# Tuning a nanobody against a Paenibacillus XRE regulator

The target is an XRE family transcriptional regulator from Paenibacillus, possibly just one domain of it. The site combines strands from both ends of its chain with neighbouring helices and loops.

Target sequence: MSVAIVIKLESVLSEAGITKNALAREAKVRPNLIYDMCDGKTKRIDLETLSVILDTLISMTGRRYSLSDILEYIEDVKQ

Starting nanobody: QVQLVESGGGSVQPGESLRLSCQASGRISSIYRMAWYRQAPGKQRELVARIFSSGSIDYGDSAWGRFTISRDNTRNTVYLQMTSLNVEDTAVYYCNGIIIEPGFGGKAGQYWGRGTQVTVSS

This is the structural model for those sequences.
Amino acid sequence: MSVAIVIKLESVLSEAGITKNALAREAKVRPNLIYDMCDGKTKRIDLETLSVILDTLISMTGRRYSLSDILEYIEDVKQ
Amino acid sequence: QVQLVESGGGSVQPGESLRLSCQASGRISSIYRMAWYRQAPGKQRELVARIFSSGSIDYGDSAWGRFTISRDNTRNTVYLQMTSLNVEDTAVYYCNGIIIEPGFGGKAGQYWGRGTQVTVSS
Repeated sequence: MSVAIVIKLESVLSEAGITKNALAREAKVRPNLIYDMCDGKTKRIDLETLSVILDTLISMTGRRYSLSDILEYIEDVKQ
Repeated sequence: QVQLVESGGGSVQPGESLRLSCQASGRISSIYRMAWYRQAPGKQRELVARIFSSGSIDYGDSAWGRFTISRDNTRNTVYLQMTSLNVEDTAVYYCNGIIIEPGFGGKAGQYWGRGTQVTVSS
């Protein structure tokens, strides 16, 4: 089974030097929500929740994150 | 940019074991997921196993109970331990990775190795 939409949250946190727990705390979401996103387990997410995560990352870092920094479509290609 | 290199393929007899390795190298910020696929002549490519950055693992139907995927994060290497091999396991085994490039706004990409041949015959 190929993956079409990739969640890049773990890479974003690593580049920013922010822990998963710190993001969850600042965004006021359950830590497992952040862990599941980073683990690639998330299949559904509320648009409001996604917005809160972006706003929180912007607030914590001062960087202008956009949706494409968190989610990326990768077309499945054969060898 | 990013390269995936498989090793450990070869010819074995039914019932024997092999361990495949795949090392990722190049411009890597994080590895979202690594996977093993295989393709036998005349058949569609199929998932054998995949391991996510968390350590979560999915196995394809053909691998259940006989194959184990694992990784060494210090070497950016993923392994496929294959046991109880039979002739139906003969295929080219491909390493596949979803890997995120370094830097702000780094892109995710899907990468394939060239494959390593596994042949099981008497």

All structures and outcomes here are computed from models of the interface, not measured. Residues are numbered sequentially along each chain, not by an antibody scheme.

At the start, the nanobody's first binding loop, CDR1, lies by target V6, I7 and S11, CDR2 sits near target C38 to K41, and CDR3 crosses target V6, K8 and I74. Each mutant is made from the best design so far, the parent, and compared with it.

## 1. F104K, G106P and K107R

In CDR3, F104 rests against target R63 and Y65, G106 makes a backbone hydrogen bond to target K8, and K107 grazes target K8 and E72. The triple mutant ranks higher and becomes the parent.

P106 keeps the hydrogen bond and adds packing against target K8, S11 and V12, while K104 and R107 make only glancing contact. The pose shifts, trading some CDR1 and CDR2 contacts for others, including a salt bridge from binder R33 to target D76. Proline's added surface plausibly helps, but no replacement is tested alone.

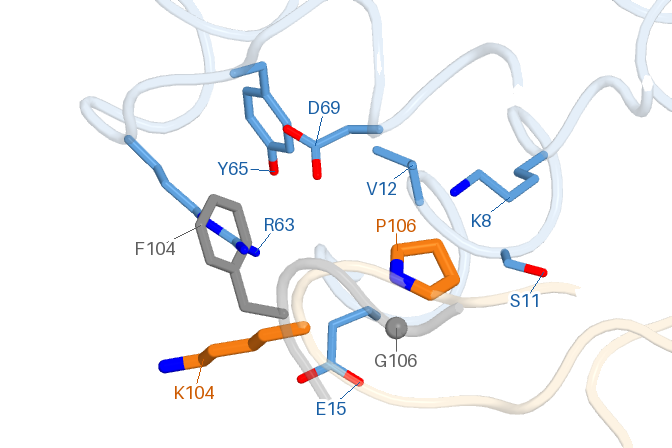
G106P and F104K near target K8, S11, V12 and R63, with old side chains gray, new ones orange and target residues blue. Each close-up shows one of several predicted models, with close polar atoms joined by dashes; some don't hold up in repeat predictions, and the text doesn't count them.

## 2. G103Y

G103 in CDR3 only brushes target E15. With tyrosine here, the nanobody is predicted to bind worse, so the parent stays.

The model cannot place this mutant reliably. Glycine allows backbone angles that other residues resist, and the loop may need that freedom.

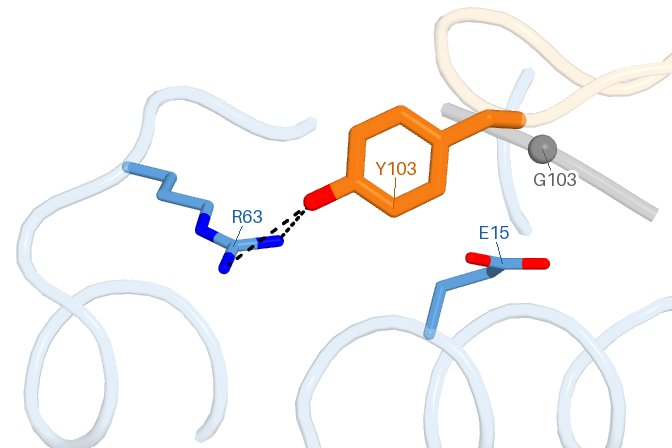
G103Y beside target E15 and R63.

## 3. Y32F

This replacement removes the hydroxyl from Y32 in CDR1, which currently lies against target A4 and V6. The mutant ranks about level with the parent and is not kept.

F32 touches the same two residues, suggesting that the ring is enough in this pose.

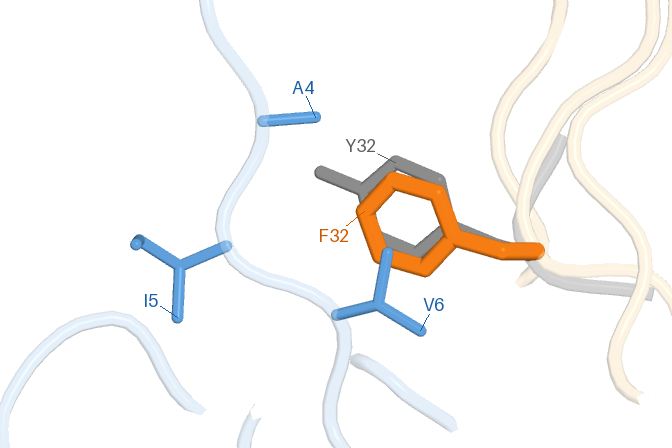
Y32F next to target A4, I5 and V6.

## 4. S30A, S54R and R107A

S30 in CDR1 skims target S11, and R107 in CDR3 skims target K8 and E72. S54 in CDR2 shares a backbone hydrogen bond with target D39 and leans on K41. The combination is inferior by the score and is dropped.

No dependable pose emerges. Arginine might be repelled by target K41, though either alanine could also be responsible.

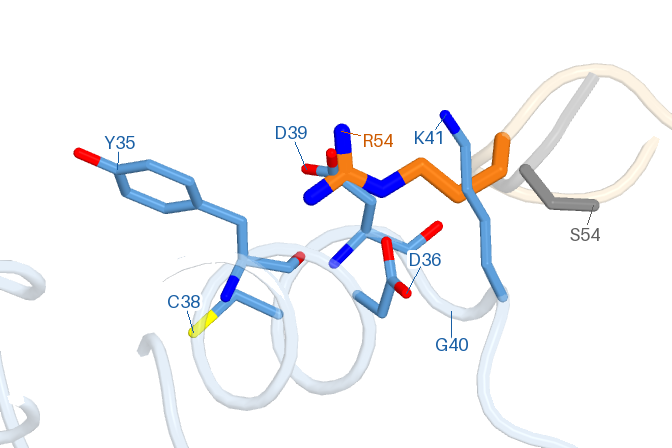
S54R laid onto the parent's pose, near target D39, G40 and K41.

## 5. S54Y

The same CDR2 serine, beside target D39 and K41, now becomes tyrosine. Predicted binding improves, and Y54 is carried forward.

The backbone hydrogen bond is gone, but Y54 covers target G40 and K41, and binder A108 gains contact with target I74. A flat ring probably suits the exposed backbone of a glycine and the hydrocarbon stem of a lysine.

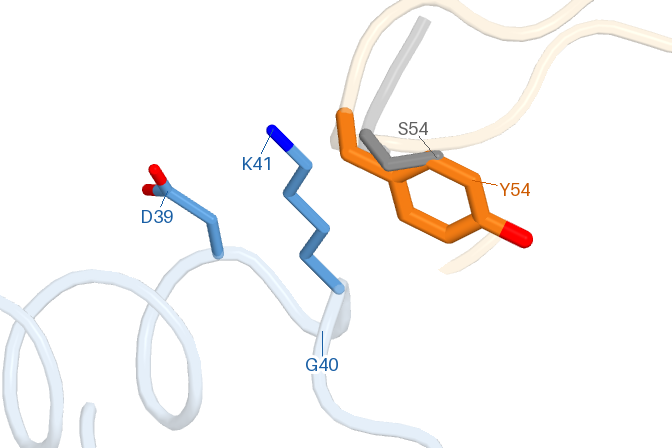
S54Y at target D39, G40 and K41.

## 6. A108H

A108 in CDR3 nestles among target V6, E72 and I74, with its backbone hydrogen bonded to E72. Histidine ranks far lower and is discarded.

The mutant has no trustworthy pose. With the backbone held so close to the target strand, there is probably no room for a ring.

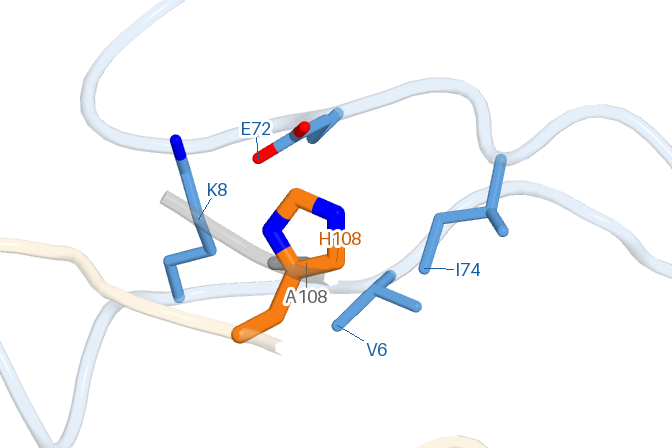
A108H among target V6, K8, E72 and I74.

## 7. A108M

Methionine, flexible and nonpolar, replaces the same alanine against target V6, E72 and I74. It is predicted to bind far worse, so A108 remains.

Again the placement is uncertain. Two chemically different, larger side chains both do badly, which points to size as the problem.

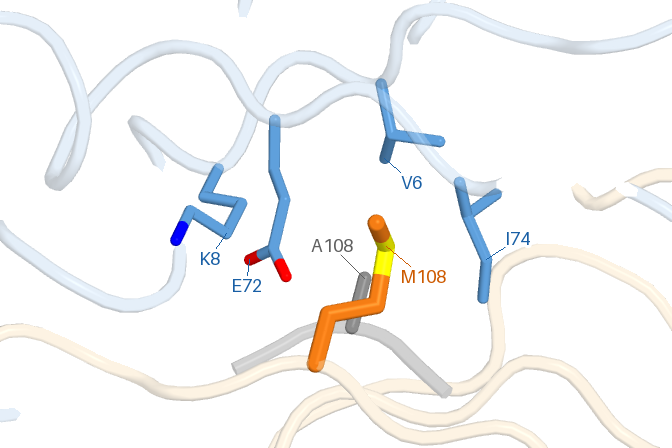
A108M among target V6, K8, E72 and I74.

## 8. Q110F

Q110, late in CDR3, hydrogen bonds to the backbone of target E75, a bond that a phenylalanine side chain cannot make. The mutant is superior by the score and takes over as parent.

F110 spans target S2, V3 and A4 on one strand and I74, E75 and D76 on another. Binder W112 gains a hydrogen bond to target D76, while binder R33 loses its salt bridge there. Covering both strands seems to outweigh the lost polar contacts.

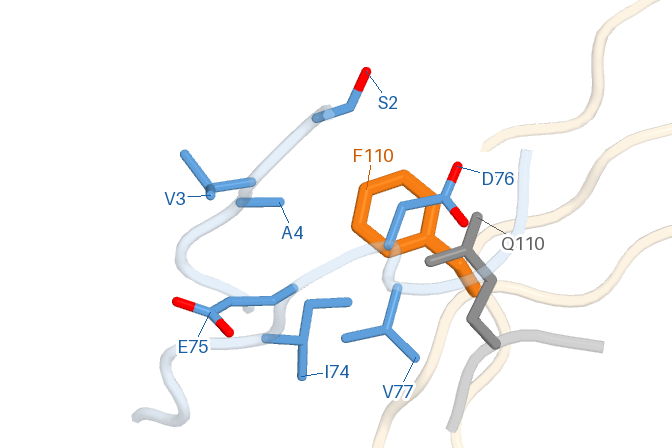
Q110F with target S2 to A4 and I74 to V77.

## 9. S30M

S30 in CDR1 has no consistent contact in this parent. Replacing it with methionine raises the ranking, and M30 is kept.

The longer side chain reaches target E10. Nearby, binder Y32 now packs against target V6 and I7 and hydrogen bonds to the I7 backbone. Methionine may help both directly and by settling the rest of its loop.

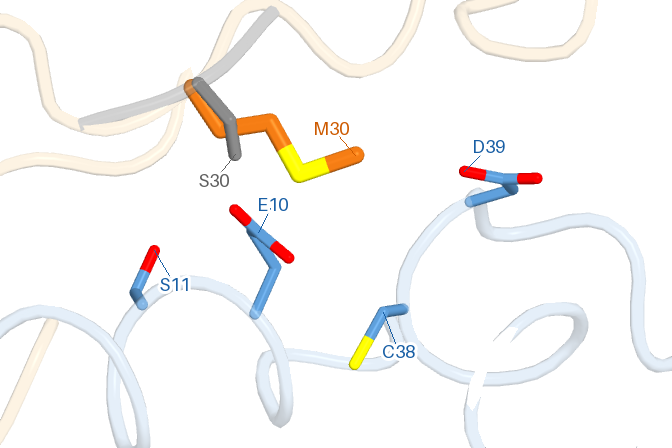
S30M near target E10, S11, C38 and D39.

## 10. Y32D, Y54F and F110K

Each loop takes a replacement. Y32 touches target V6, I7 and G40, Y54 covers target D39 to K41, and F110 bridges the two strands. This mutant ranks lower, leaving the parent in place.

D32 retains only target V6, and K110 loses target S2 to A4 while bonding to the E75 backbone. F54 preserves its contacts, so the other two replacements are the likelier causes.

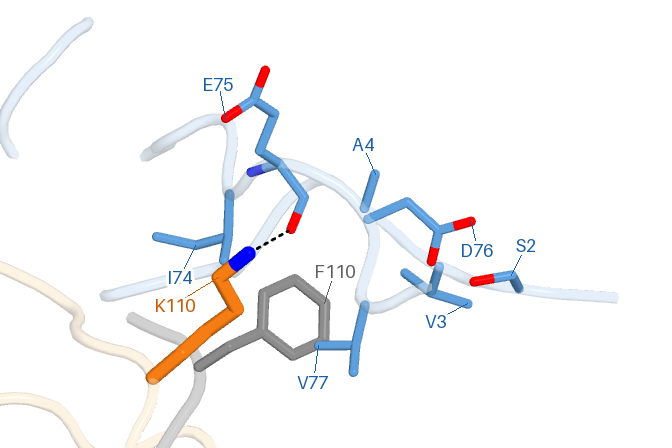
F110K with target S2 to A4 and I74 to V77.

## 11. Y32F

Phenylalanine is tried again, now in a parent whose Y32 contacts target V6, I7 and G40 and hydrogen bonds to the I7 backbone. Predicted binding is far worse, and tyrosine stays.

F32 sits against target A4 and V6, the pose shifts, and binder M30 leaves target E10. The hydroxyl had no bond to the target in mutant 3, but here it appears to anchor the loop. A harmless replacement can become costly once its surroundings change.

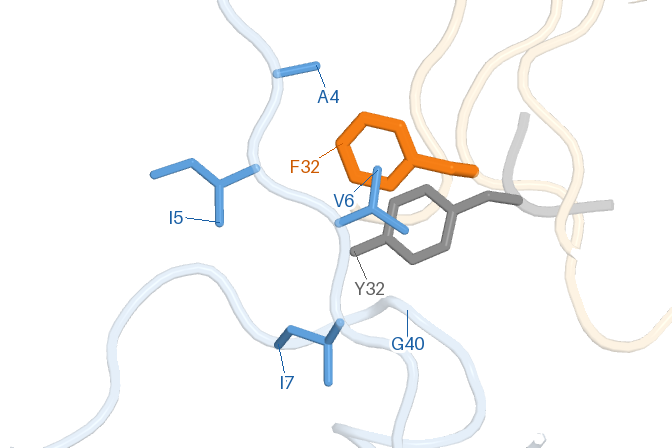
Y32F beside target A4 to I7 and G40.

## 12. F110R

Arginine replaces the CDR3 ring that lies across target S2 to A4 and I74 to D76. The result is far inferior by the score and is set aside.

R110 makes only a hydrogen bond to the backbone of target E75. The nanobody moves, and its Y32 loses hold of target I7. Despite its acidic residues, this patch seems to favor broad packing over a positive charge.

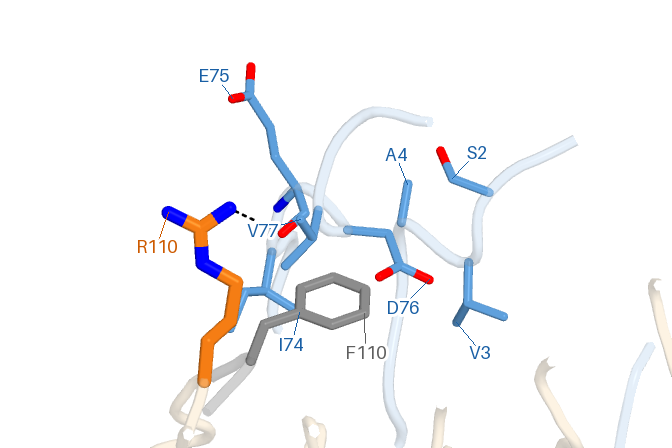
F110R with target S2 to A4 and I74 to V77.

## 13. Y32V, S53P and G103F

Y32 bonds to the backbone of target I7, S53 in CDR2 bonds to that of target D39, and G103 lightly touches target E15. Together the replacements rank far below the parent, which stands.

The pose is unresolved. Valine and proline both lack hydroxyls, and a ring at binder position 103 was already unfavorable, so all three may contribute.

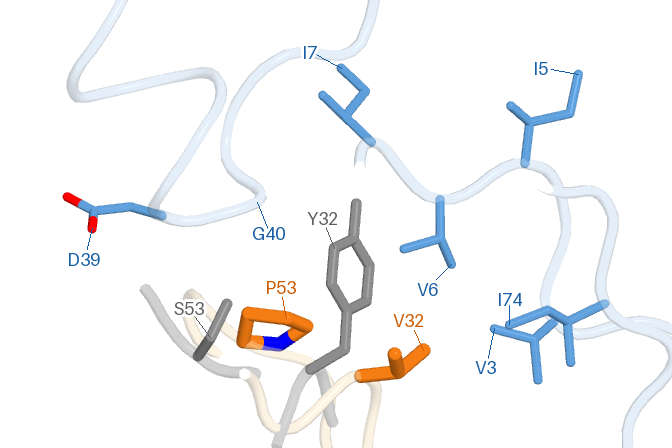
Y32V and S53P near target V6, I7, D39 and G40.

## 14. Y32F, S53D and Y54W

These replacements alter Y32 at target I7, S53 at the backbone of target D39, and Y54 over target D39 to K41. The mutant is predicted to bind much worse and is not retained.

No convincing complex is found. Losing the Y32 hydroxyl could be enough, and the new aspartate may also repel target D39. Tryptophan cannot be judged separately.

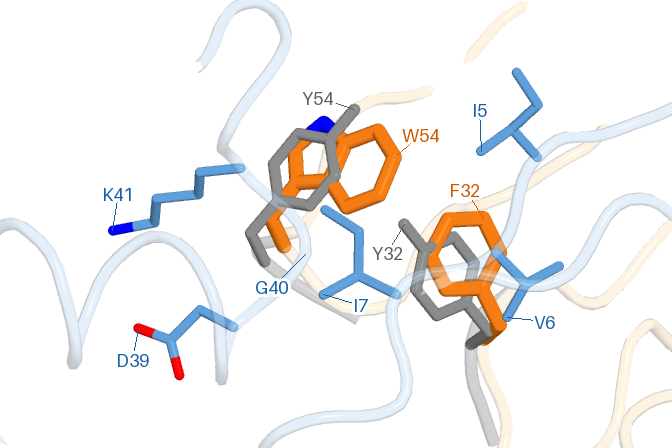
Y32F and Y54W with target I5 to I7 and D39 to K41.

## 15. Y32F, Y54H and F110M

Three rings change: Y32 by target V6 and I7, Y54 by target D39 to K41, and F110 across the strands. The ranking falls steeply, so the parent is unchanged.

F32 lacks the bond to target I7, H54 loses target D39, and M110 reaches only target D76 and V77. Binder W112 also lets go of target D76. These losses probably combine, though their shares are unknown.

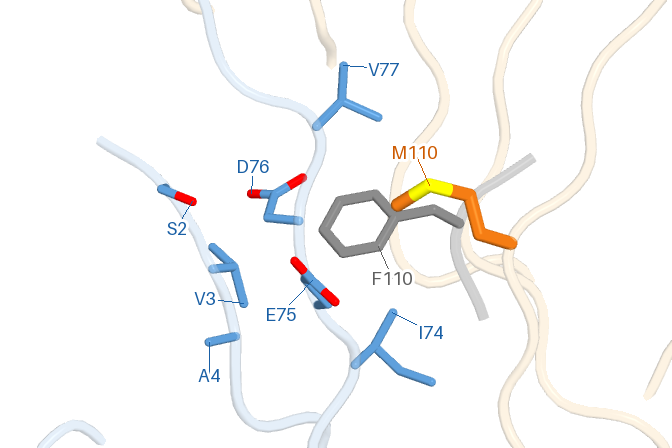
F110M with target S2 to A4 and I74 to V77.

## 16. I100K

I100 in CDR3 presses against target V6 and K8. Lysine here is predicted to bind far worse, and isoleucine is retained.

There is no reliable pose to inspect. A likely explanation is that lysine puts a charge against nonpolar target V6 and next to the like charge of K8.

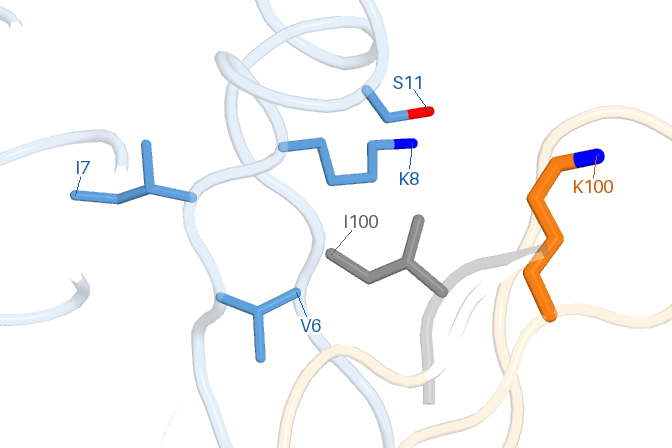
I100K near target V6, I7, K8 and S11.

## 17. S29V, Y32F and Y54H

S29 in CDR1 hydrogen bonds to target S11, Y32 bonds to the backbone of target I7, and Y54 lies over target D39 to K41. By the score, the mutant is greatly inferior, and it goes no further.

Its position on the target is uncertain. All three replacements remove a hydroxyl, but Y32F alone is so costly that little can be inferred about the others.

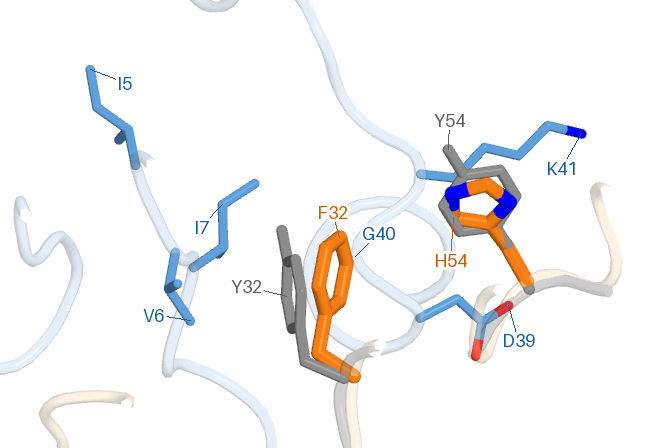
Y54H and Y32F laid onto the parent's pose, near target I5 to I7 and D39 to K41.

## 18. S56D, P102G and P106I

Neither S56 in CDR2 nor P102 in CDR3 has a lasting target contact. P106 packs against target K8, S11 and V12 and makes a backbone hydrogen bond to K8. The mutant ranks higher, and all three replacements are adopted.

I106 keeps the same partners, while D56 and G102 still lack steady ones. A close approach of like charges, binder R45 and target K78, disappears. Isoleucine may fit the helix more snugly, but the contacts do not clearly explain the gain.

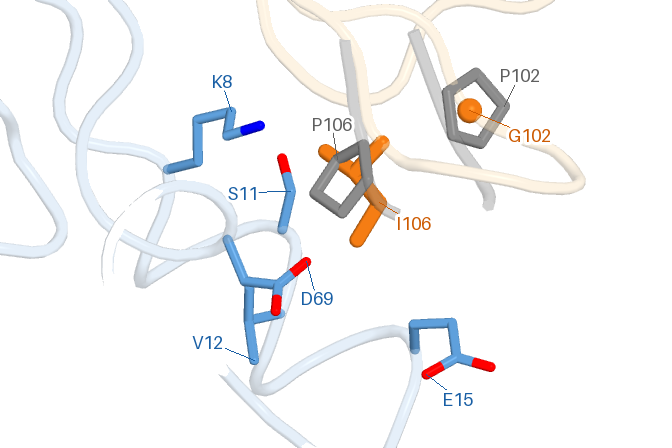
P106I and P102G with target K8, S11, V12 and E15.

## 19. Y54F, I98K and I100V

Y54 covers target D39 to K41, while in CDR3, I98 touches target I74 and I100 touches target V6 and K8. This mutant is predicted to bind far worse, and the parent holds.

The model settles on no clear pose. A lysine against nonpolar target I74 is the leading suspect, although the shorter V100 or the lost hydroxyl may also matter.

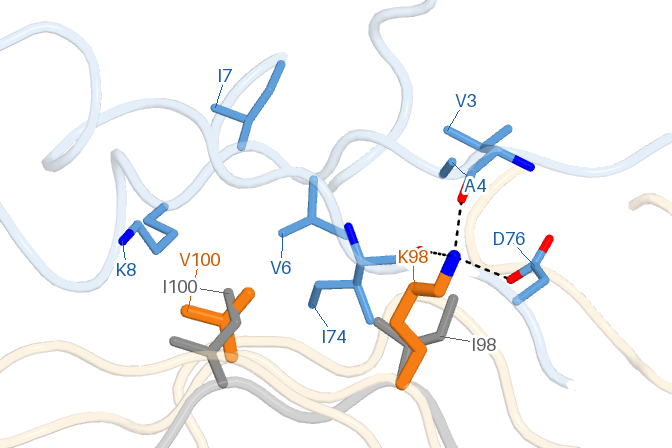
I98K and I100V near target V6, K8, I74 and D76.

## What this target wants from a binder

The best design is mutant 18, which ranks far above the start and has a confidently predicted interface. It carries S30M, S54Y, S56D, P102G, F104K, G106I, K107R and Q110F.

Final sequence: QVQLVESGGGSVQPGESLRLSCQASGRISMIYRMAWYRQAPGKQRELVARIFSYGDIDYGDSAWGRFTISRDNTRNTVYLQMTSLNVEDTAVYYCNGIIIEGGKGIRAGFYWGRGTQVTVSS

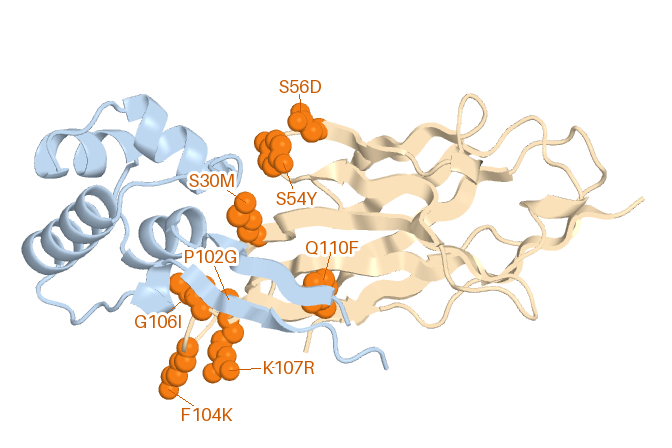
The final complex, with the target pale blue, the binder pale orange and side chains that differ from the start as orange spheres.

The predictions favor nonpolar CDR3 side chains over the target's strands: phenylalanine at 110 spanning target S2 to A4 and I74 to D76, and isoleucines at 98 and 100 against target I74, V6 and K8. Binder position 108 does best as a small alanine, with its backbone bonded to target E72. At binder position 106, proline and isoleucine both pack against target K8, S11 and V12, though each was tested only alongside other replacements.

In the other loops, the models prefer methionine at 30 reaching target E10, tyrosine at 32 bonding to the backbone of target I7, and tyrosine at 54 over target D39 to K41. Binder S29, S53 and W112 add hydrogen bonds whose individual worth is untested.

The predictions argue against bulk at binder positions 103 and 108, positive charge at 100 and 110 and possibly 98, and removing the Y32 hydroxyl once it has a backbone partner.